# Mutating a minibinder against a thioredoxin domain-containing protein

The target is a thioredoxin domain-containing protein from unclassified Candidatus Melainabacteria, and the binder is a 67-residue helical miniprotein. All structures and outcomes here are computed predictions, so real binding may differ.

Target sequence: MLQEMRKDTIFKMKKLSLILLTLISFSLQTAKASDDSNPLFVTITMRECHSCQKLKPVIEELKNEYNDRVTFITLDVSSKASLEESQETAIDLGIENFFNENKKGLPAVGIVCPGGTKIENVFAGETEKEIYKEALNKLLLDTSKLCSL

Starting binder: VEAFERMLASNTEQGAIARRALARLRRLLREYAAEGGSDRNSPIYQRIRRRIQRLRRIYQRYRRAQA

The two are predicted to dock like this:
Amino acid sequence: MLQEMRKDTIFKMKKLSLILLTLISFSLQTAKASDDSNPLFVTITMRECHSCQKLKPVIEELKNEYNDRVTFITLDVSSKASLEESQETAIDLGIENFFNENKKGLPAVGIVCPGGTKIENVFAGETEKEIYKEALNKLLLDTSKLCSL
Amino acid sequence: VEAFERMLASNTEQGAIARRALARLRRLLREYAAEGGSDRNSPIYQRIRRRIQRLRRIYQRYRRAQA
């Protein structure tokens, strides 16, 4: 019954590749929450922002230190195309309000609670690594309290 | 098939975005089925199409990053 309903819906969407539809159907049945345990470190940035460029190597160091515990996401707004892509990503992540409120005060960083859309920290113009490490360590140690899990 | 599932399980930017986009697609498919699941002019149908195209673009970015 559920399988037939999903197959019926997929068949009605004829303009899609059959391979892609099969992948989506399979993923819908076997998808599991293997990811939602990590907070998101979301950076809004652009090429012609001096402080954004200073932050780049700091983020690379943070990626190396937190690779398995934090997921890093970049929302580039340097061009019309990258802005549109970043808007879609913000929608996918459920943080469109954060993006719209902070896309003009760069660099902007939002730390998003695992499995949700709550922004635990917002940073504007910060390029010092230790400020980010303190926020990340505090969140990772005390996720249940800070994220109301 | 295997590469797409690998993306969904990955610790990558594309994996995180794709998992949330897929969750949104699952909700839209349930809503579309609830309204009858046949009106191709429905706003829900158009949103479903956009989410599927979005997942395809995310997957293509994942593949390029793995190359």

Binder helices 2 and 3 sit against an acidic target helix bearing Glu85, Glu88 and Asp92. The binder's Arg51, Arg54 and Arg61 form salt bridges there, while its Ile17, Arg20, Ala21 and Arg24 cover the end of that helix and its Glu13 reaches a nearby strand. The binder's Phe4, Leu22, Leu25 and Ile52 meet a largely hydrophobic stretch near the target's N-terminus.

Each mutant is made from, and compared with, the best design so far, called the reference.

## 1. A16R/I52N

Binder Ala16 grazes target Leu40, Thr71, Ile73 and Leu93, and binder Ile52 rests on target Met13 and Leu20. Predicted binding is weaker, and the mutant cannot be placed reliably. Arginine may be too bulky for the mostly nonpolar space at position 16, though either mutation could be responsible.

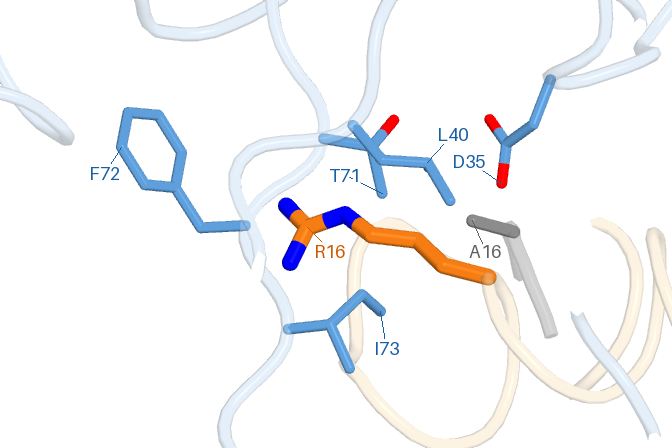
A16R near target Leu40, Thr71 and Ile73, with the old side chain gray, the new one orange and target residues blue. These views use one predicted model apiece and draw its polar contacts as dashes; the description keeps to bonds found in a majority of the models.

## 2. R20E/R24G

Both arginines hydrogen-bond to the target backbone, binder Arg20 at target Leu93 and Gly116, and binder Arg24 at target Ile91. Predicted affinity is far lower, with no dependable binding mode. Neither replacement has a side chain that can donate those bonds, and glycine may also loosen helix 2.

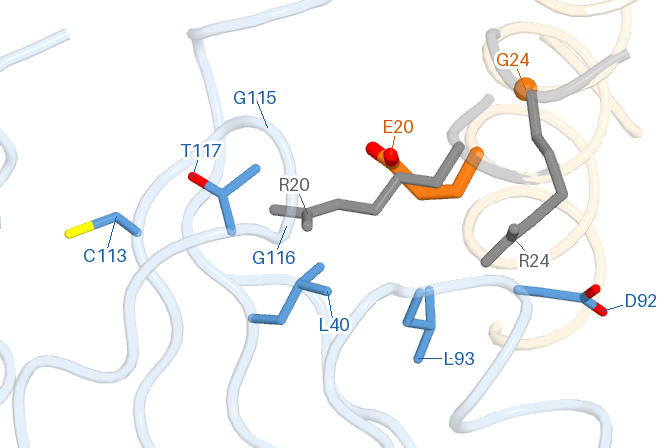
R20E/R24G with target Asp92, Leu93 and Gly116.

## 3. E5D/R54E

Binder Glu5 lies against target Phe26. Binder Arg54 forms salt bridges with target Glu85 and Asp92 and a hydrogen bond with target Thr89. The pair gives weaker predicted binding and an uncertain placement. Repulsion is a plausible cause, since Glu54 would face the target's carboxylates, but its effect is not isolated.

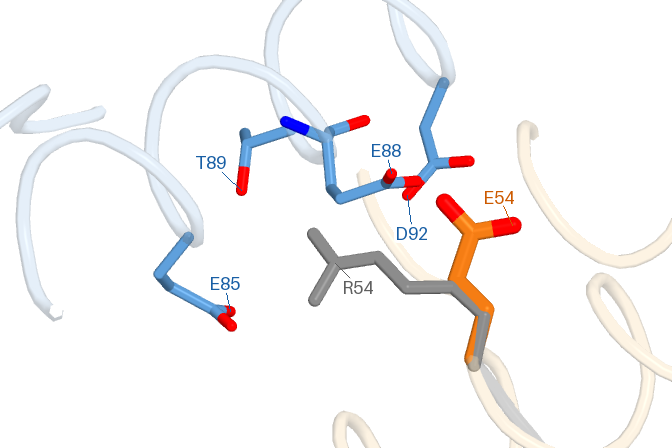
R54E laid onto the earlier design's pose, beside target Glu85, Glu88, Thr89 and Asp92.

## 4. I52Q

This mutation puts a polar amide where binder Ile52 meets target Met13 and Leu20. Predicted affinity is about the same, so the starting design remains the reference. Gln52 only brushes target Leu20, and binder Leu22 loses its contact with target Leu28. These hydrophobic contacts apparently contribute little.

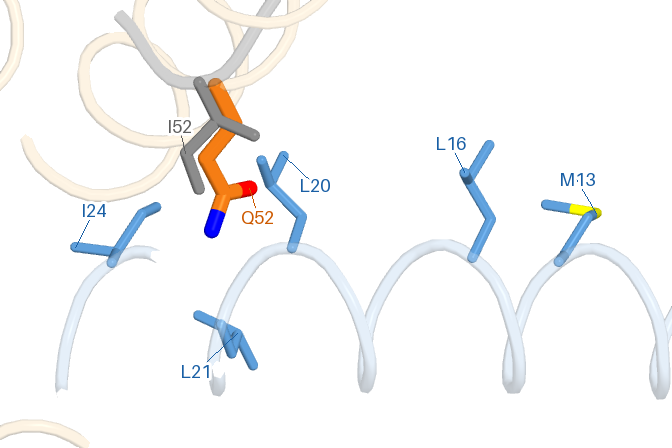
I52Q among target Met13, Leu16, Leu20 and Ile24.

## 5. R49F

Binder Arg49, on helix 3, has no consistent partner on the target. With phenylalanine there, predicted binding is essentially unchanged, and the mutation is not kept. The ring does reach target Met13, which again suggests that packing in this area counts for little.

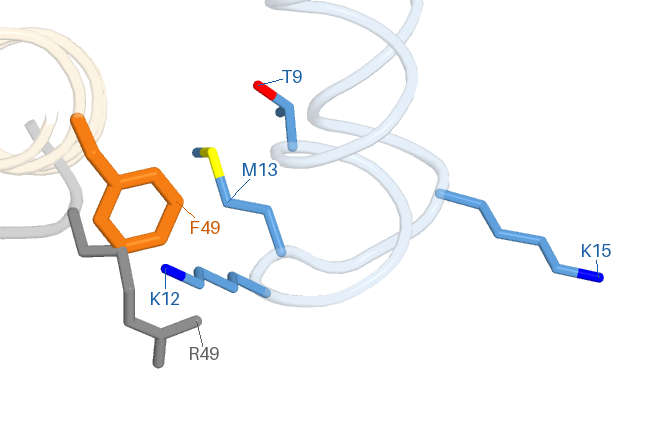
R49F near target Thr9, Lys12, Met13 and Lys15.

## 6. A21G/R63L

Binder Ala21 sits against target Asp92, whereas binder Arg63 makes no lasting contact. Predicted affinity is higher, and this mutant becomes the reference.

Gly21 now only skims target Asp92, and Leu63 stays off the interface. Binder Asn11 gains a hydrogen bond to target Thr71, and binder Arg20 gains one to the backbone of target Cys113. Removing the methyl group may let helix 2 settle differently, but a contribution from Leu63 cannot be excluded.

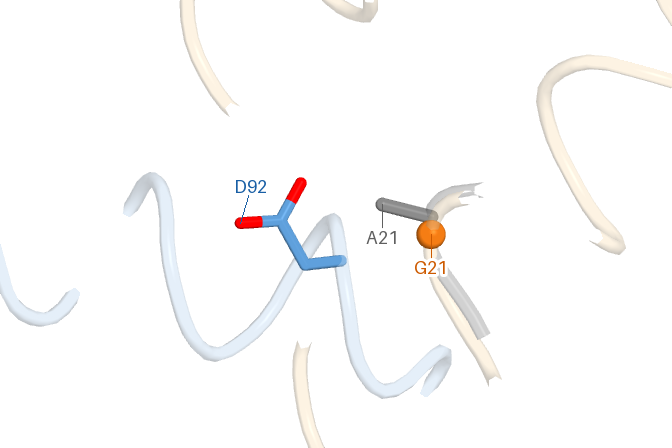
A21G beside target Asp92.

## 7. N11R/I17M/R51M

Binder Asn11 hydrogen-bonds to target Asn38, Thr71 and the Asn67 backbone. Binder Ile17 nestles against target Thr89, Asp92 and Leu93, and binder Arg51 pairs with target Glu88 and Asp92. Predicted binding is much weaker, and no clear complex emerges. Methionine cannot keep the salt bridges at 51, and the other mutations may spoil closely fitted contacts.

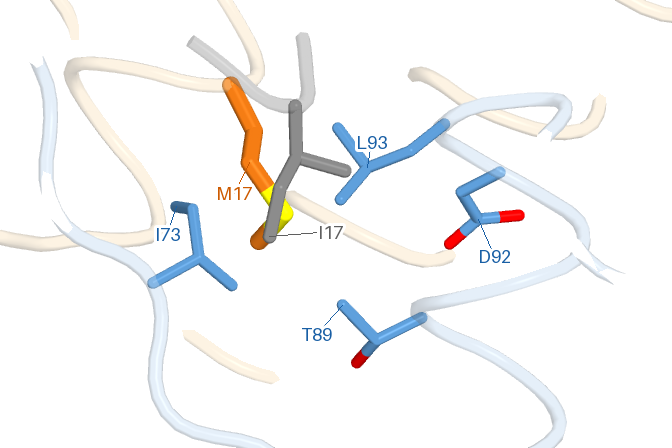
I17M with target Ile73, Thr89, Asp92 and Leu93.

## 8. F4W/I17L/L22I

Binder Phe4 lightly contacts target Leu23, Ile24 and Ser27, binder Ile17 meets target Thr89, Asp92 and Leu93, and binder Leu22 lies on target Ser27 and Leu28. The result is a far lower predicted affinity.

Trp4 adds hydrophobic packing and a hydrogen bond to target Ser27, and Ile22 keeps the same partners. Leu17 loses target Asp92, and binder Arg20 loses its bond to target Cys113. Side-chain shape at 17 may matter, but the contacts do not explain so large a drop.

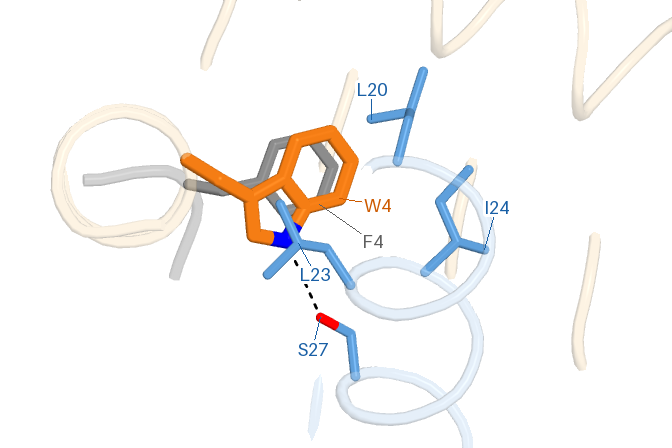
F4W beside target Leu20, Leu23, Ile24 and Ser27.

## 9. N11D/I52V/R61Q

Binder Asn11 bonds to target Asn38, Asn67 and Thr71, binder Ile52 now touches target Leu21 and Ile24, and binder Arg61 forms a salt bridge with target Glu85. The mutant has much weaker predicted binding and no trustworthy placement. Losing a donor at 11 while making the binder more negative probably suits this acidic site poorly.

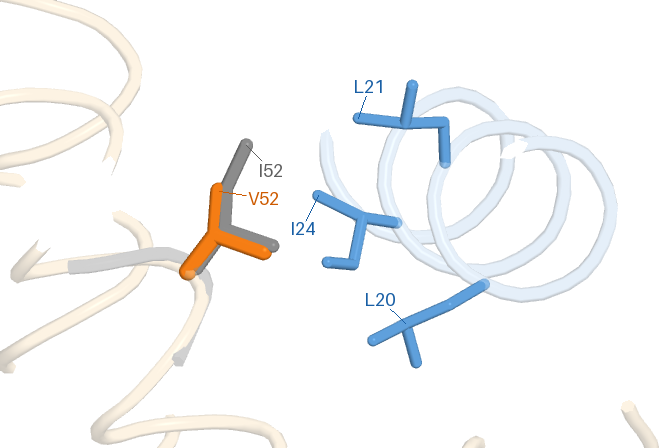
I52V laid onto the earlier design's pose, near target Leu20, Leu21 and Ile24.

## 10. R54H

Binder Arg54 bridges target Glu85 and Asp92 and also contacts target Glu88 and Thr89. Histidine makes predicted binding stronger and is carried forward.

His54 hydrogen-bonds to target Glu85, Thr89 and Asp92 and lies against target Glu88, Thr89 and Asp92. Elsewhere, binder Leu25 gains target Ile24, while binder Ile17 loses target Asp92 and Leu93. A compact polar ring seems to fit this helix face well enough that salt bridges are unnecessary at 54.

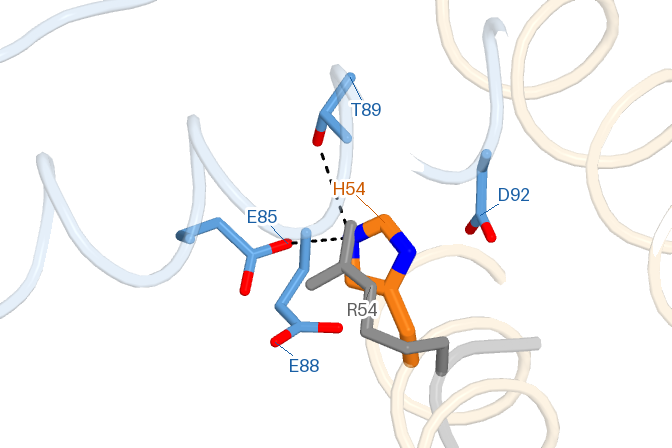
R54H with target Glu85, Glu88, Thr89 and Asp92.

## 11. F4N

In the new reference, binder Phe4 leans on target Leu23. With asparagine in its place, predicted affinity is far lower and the binder's position is unresolved. That is a large penalty for a modest contact, so the ring may also help hold the binder's own helices together.

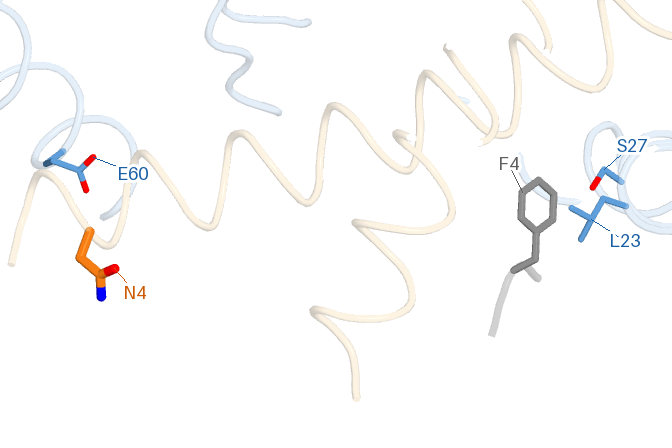
F4N laid onto the earlier design's pose, with target Leu23, Ser27 and Glu60.

## 12. F4V/E13R/R51L

Binder Phe4 touches target Leu23, binder Glu13 meets target Ile73 and the Thr74 backbone, and binder Arg51 pairs with target Glu88 and Asp92. Predicted binding is much weaker, and the binder docks differently. Val4 and Arg13 have no stable partners, while Leu51 rests against target Asp92 without a salt bridge. Disturbing several anchors together probably undoes the original arrangement.

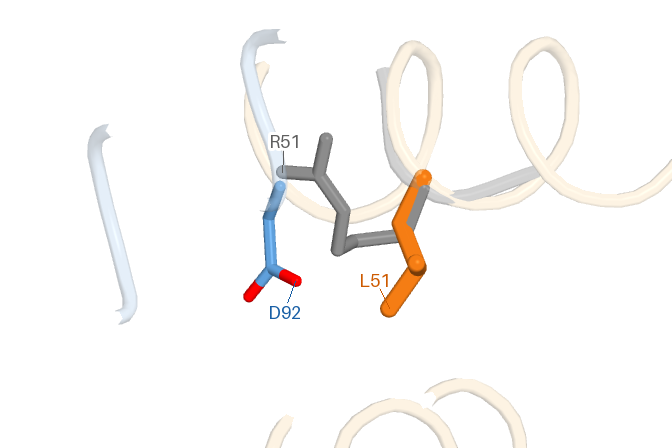
R51L near target Asp92, with the old binder laid onto the new pose.

## 13. A23R/R30A/I52Q

Binder Ala23 and Arg30 have no regular target contacts, and binder Ile52 lies against target Leu20 and Ile24. Predicted affinity is higher, and all three mutations enter the reference.

The pose shifts, and Arg23 forms a salt bridge with target Asp36. Gln52 only grazes target Leu16 and Ile19, binder Leu25 and Arg26 lose packing on the same stretch, and binder Arg20 releases target Gly116. Since I52Q alone was neutral earlier, the new bridge is an attractive explanation, though Arg23 is never tested by itself.

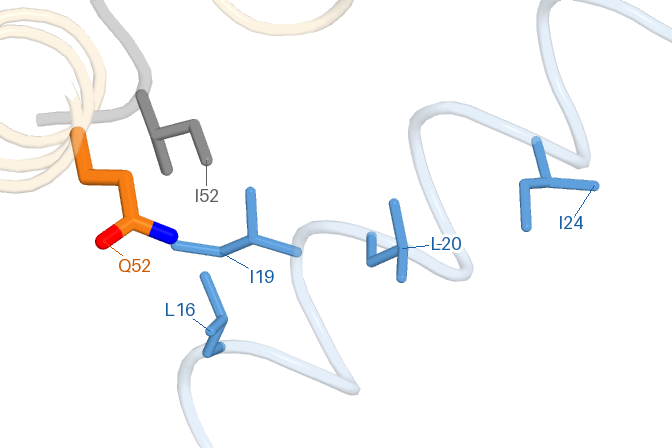
I52Q with target Leu16, Ile19, Leu20 and Ile24.

## 14. E5P

Binder Glu5, in helix 1, now makes only glancing contact with target Gln29. Proline gives stronger predicted binding and is retained. Pro5 has no persistent target contact, but the pose shifts again and binder Arg19 gains a hydrogen bond to the backbone of target Asp35. The benefit is probably indirect, perhaps from reshaping the start of helix 1.

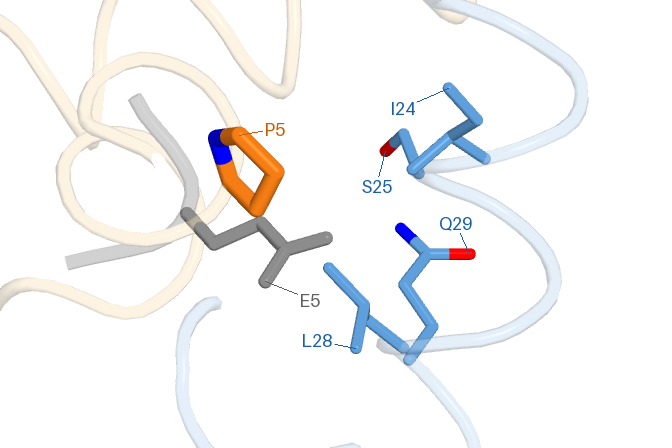
E5P with target Ile24, Ser25, Leu28 and Gln29.

## 15. L29V

Binder Leu29, on helix 2, has no sustained contact with the target. Predicted affinity hardly changes with valine, and the reference stands. Although the pose shifts, Val29 also stays out of the interface, which may be why the smaller side chain is tolerated.

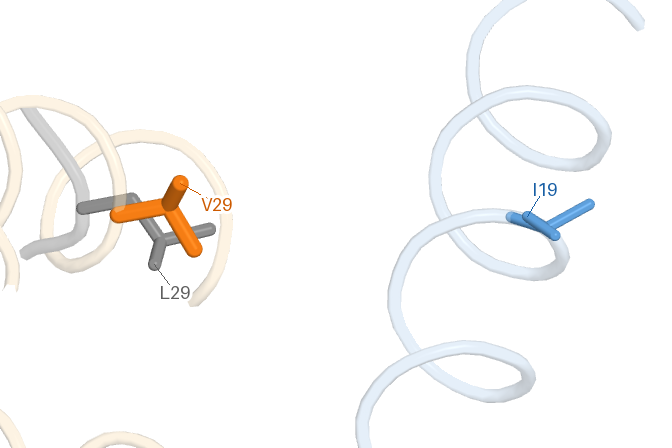
L29V with target Ile19.

## 16. I17V/R26K/R51E

Binder Ile17 now sits on target Ile73 and Thr89, binder Arg26 has no fixed partner, and binder Arg51 still bridges target Glu88 and Asp92. Predicted binding is far weaker.

In a shifted pose, Val17 moves to target Asp92 and Leu93, Lys26 brushes target Leu28, and Glu51 disengages. Binder Asn11 gains hydrogen bonds, but binder Arg19 and Arg20 lose their bonds to target Asp35 and Asp36, respectively. Charge reversal at 51 is a likely contributor, though the other mutations may share the cost.

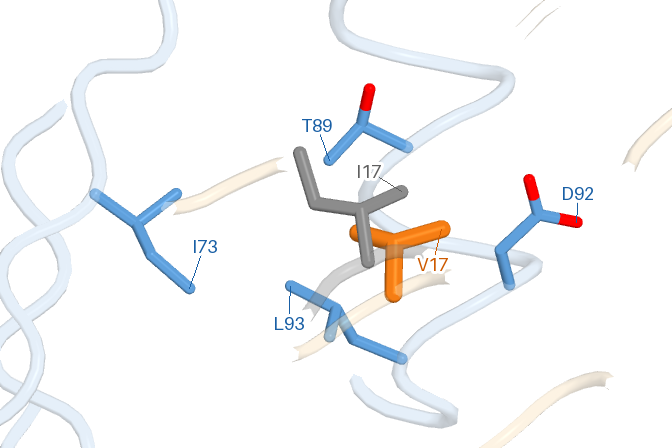
I17V among target Ile73, Thr89, Asp92 and Leu93.

## 17. N11I/R24Y/R50E

Binder Asn11 and Arg50 just reach target Asp35 and Glu88, respectively, while binder Arg24 lies on target Ile91 and bonds to its backbone. Predicted affinity is much lower, and the binding mode changes. Tyr24 hydrogen-bonds to target Ser17 instead, and Ile11 and Glu50 find no partners. Losing the backbone anchor and adding a carboxylate near the acidic helix may both matter.

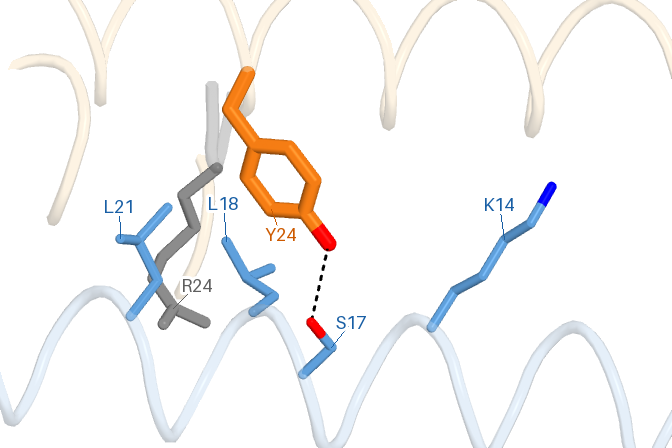
R24Y near target Lys14, Ser17, Leu18 and Leu21, with the old binder laid onto the new pose.

## The final design and what the target favors

The best design is mutant 14, which carries E5P/A21G/A23R/R30A/I52Q/R54H/R63L. Its predicted binding is far stronger than that of the starting design, and its interface is modelled with confidence.

Final binder: VEAFPRMLASNTEQGAIARRGLRRLRRLLAEYAAEGGSDRNSPIYQRIRRRQQHLRRIYQRYLRAQA

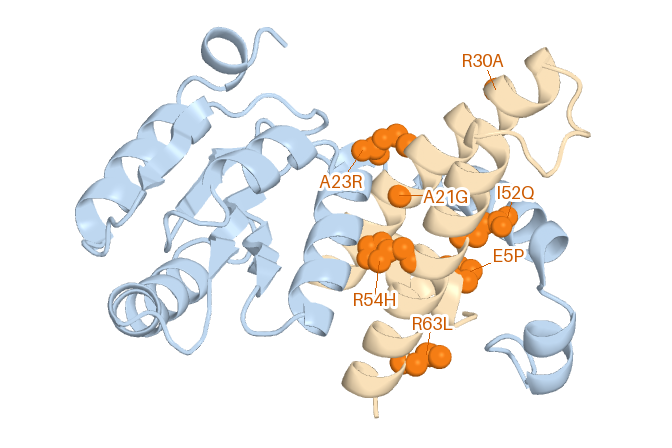
The final complex, with the target pale blue, the binder pale orange and side chains that differ from the start as orange spheres.

The predictions favor a binder that offers positive charge and hydrogen bonds to two acidic patches. At the target helix bearing Glu85, Glu88 and Asp92, binder Arg51 and Arg57 supply salt bridges, while position 54 does better with histidine than arginine. At target Asp35 and Asp36, the partners are binder Arg19, Arg20 and Arg23.

Around these, the predictions favor keeping binder Ile17 as a branched hydrophobe on target Ile73 and Thr89, with binder Glu13 and Arg24 bonding to the backbone of target Thr74 and Ile91, respectively. These positions were changed only in combinations, so their individual needs are inferred. Binder Phe4 is also worth keeping, although it lies outside the final interface.

The changes to avoid are acidic side chains at binder positions 20, 51 and 54, and loss of the arginines at 24 and 51, all of which occur in mutants with weaker predicted binding. Extra hydrophobic contact with the target's N-terminal stretch shows no predicted benefit.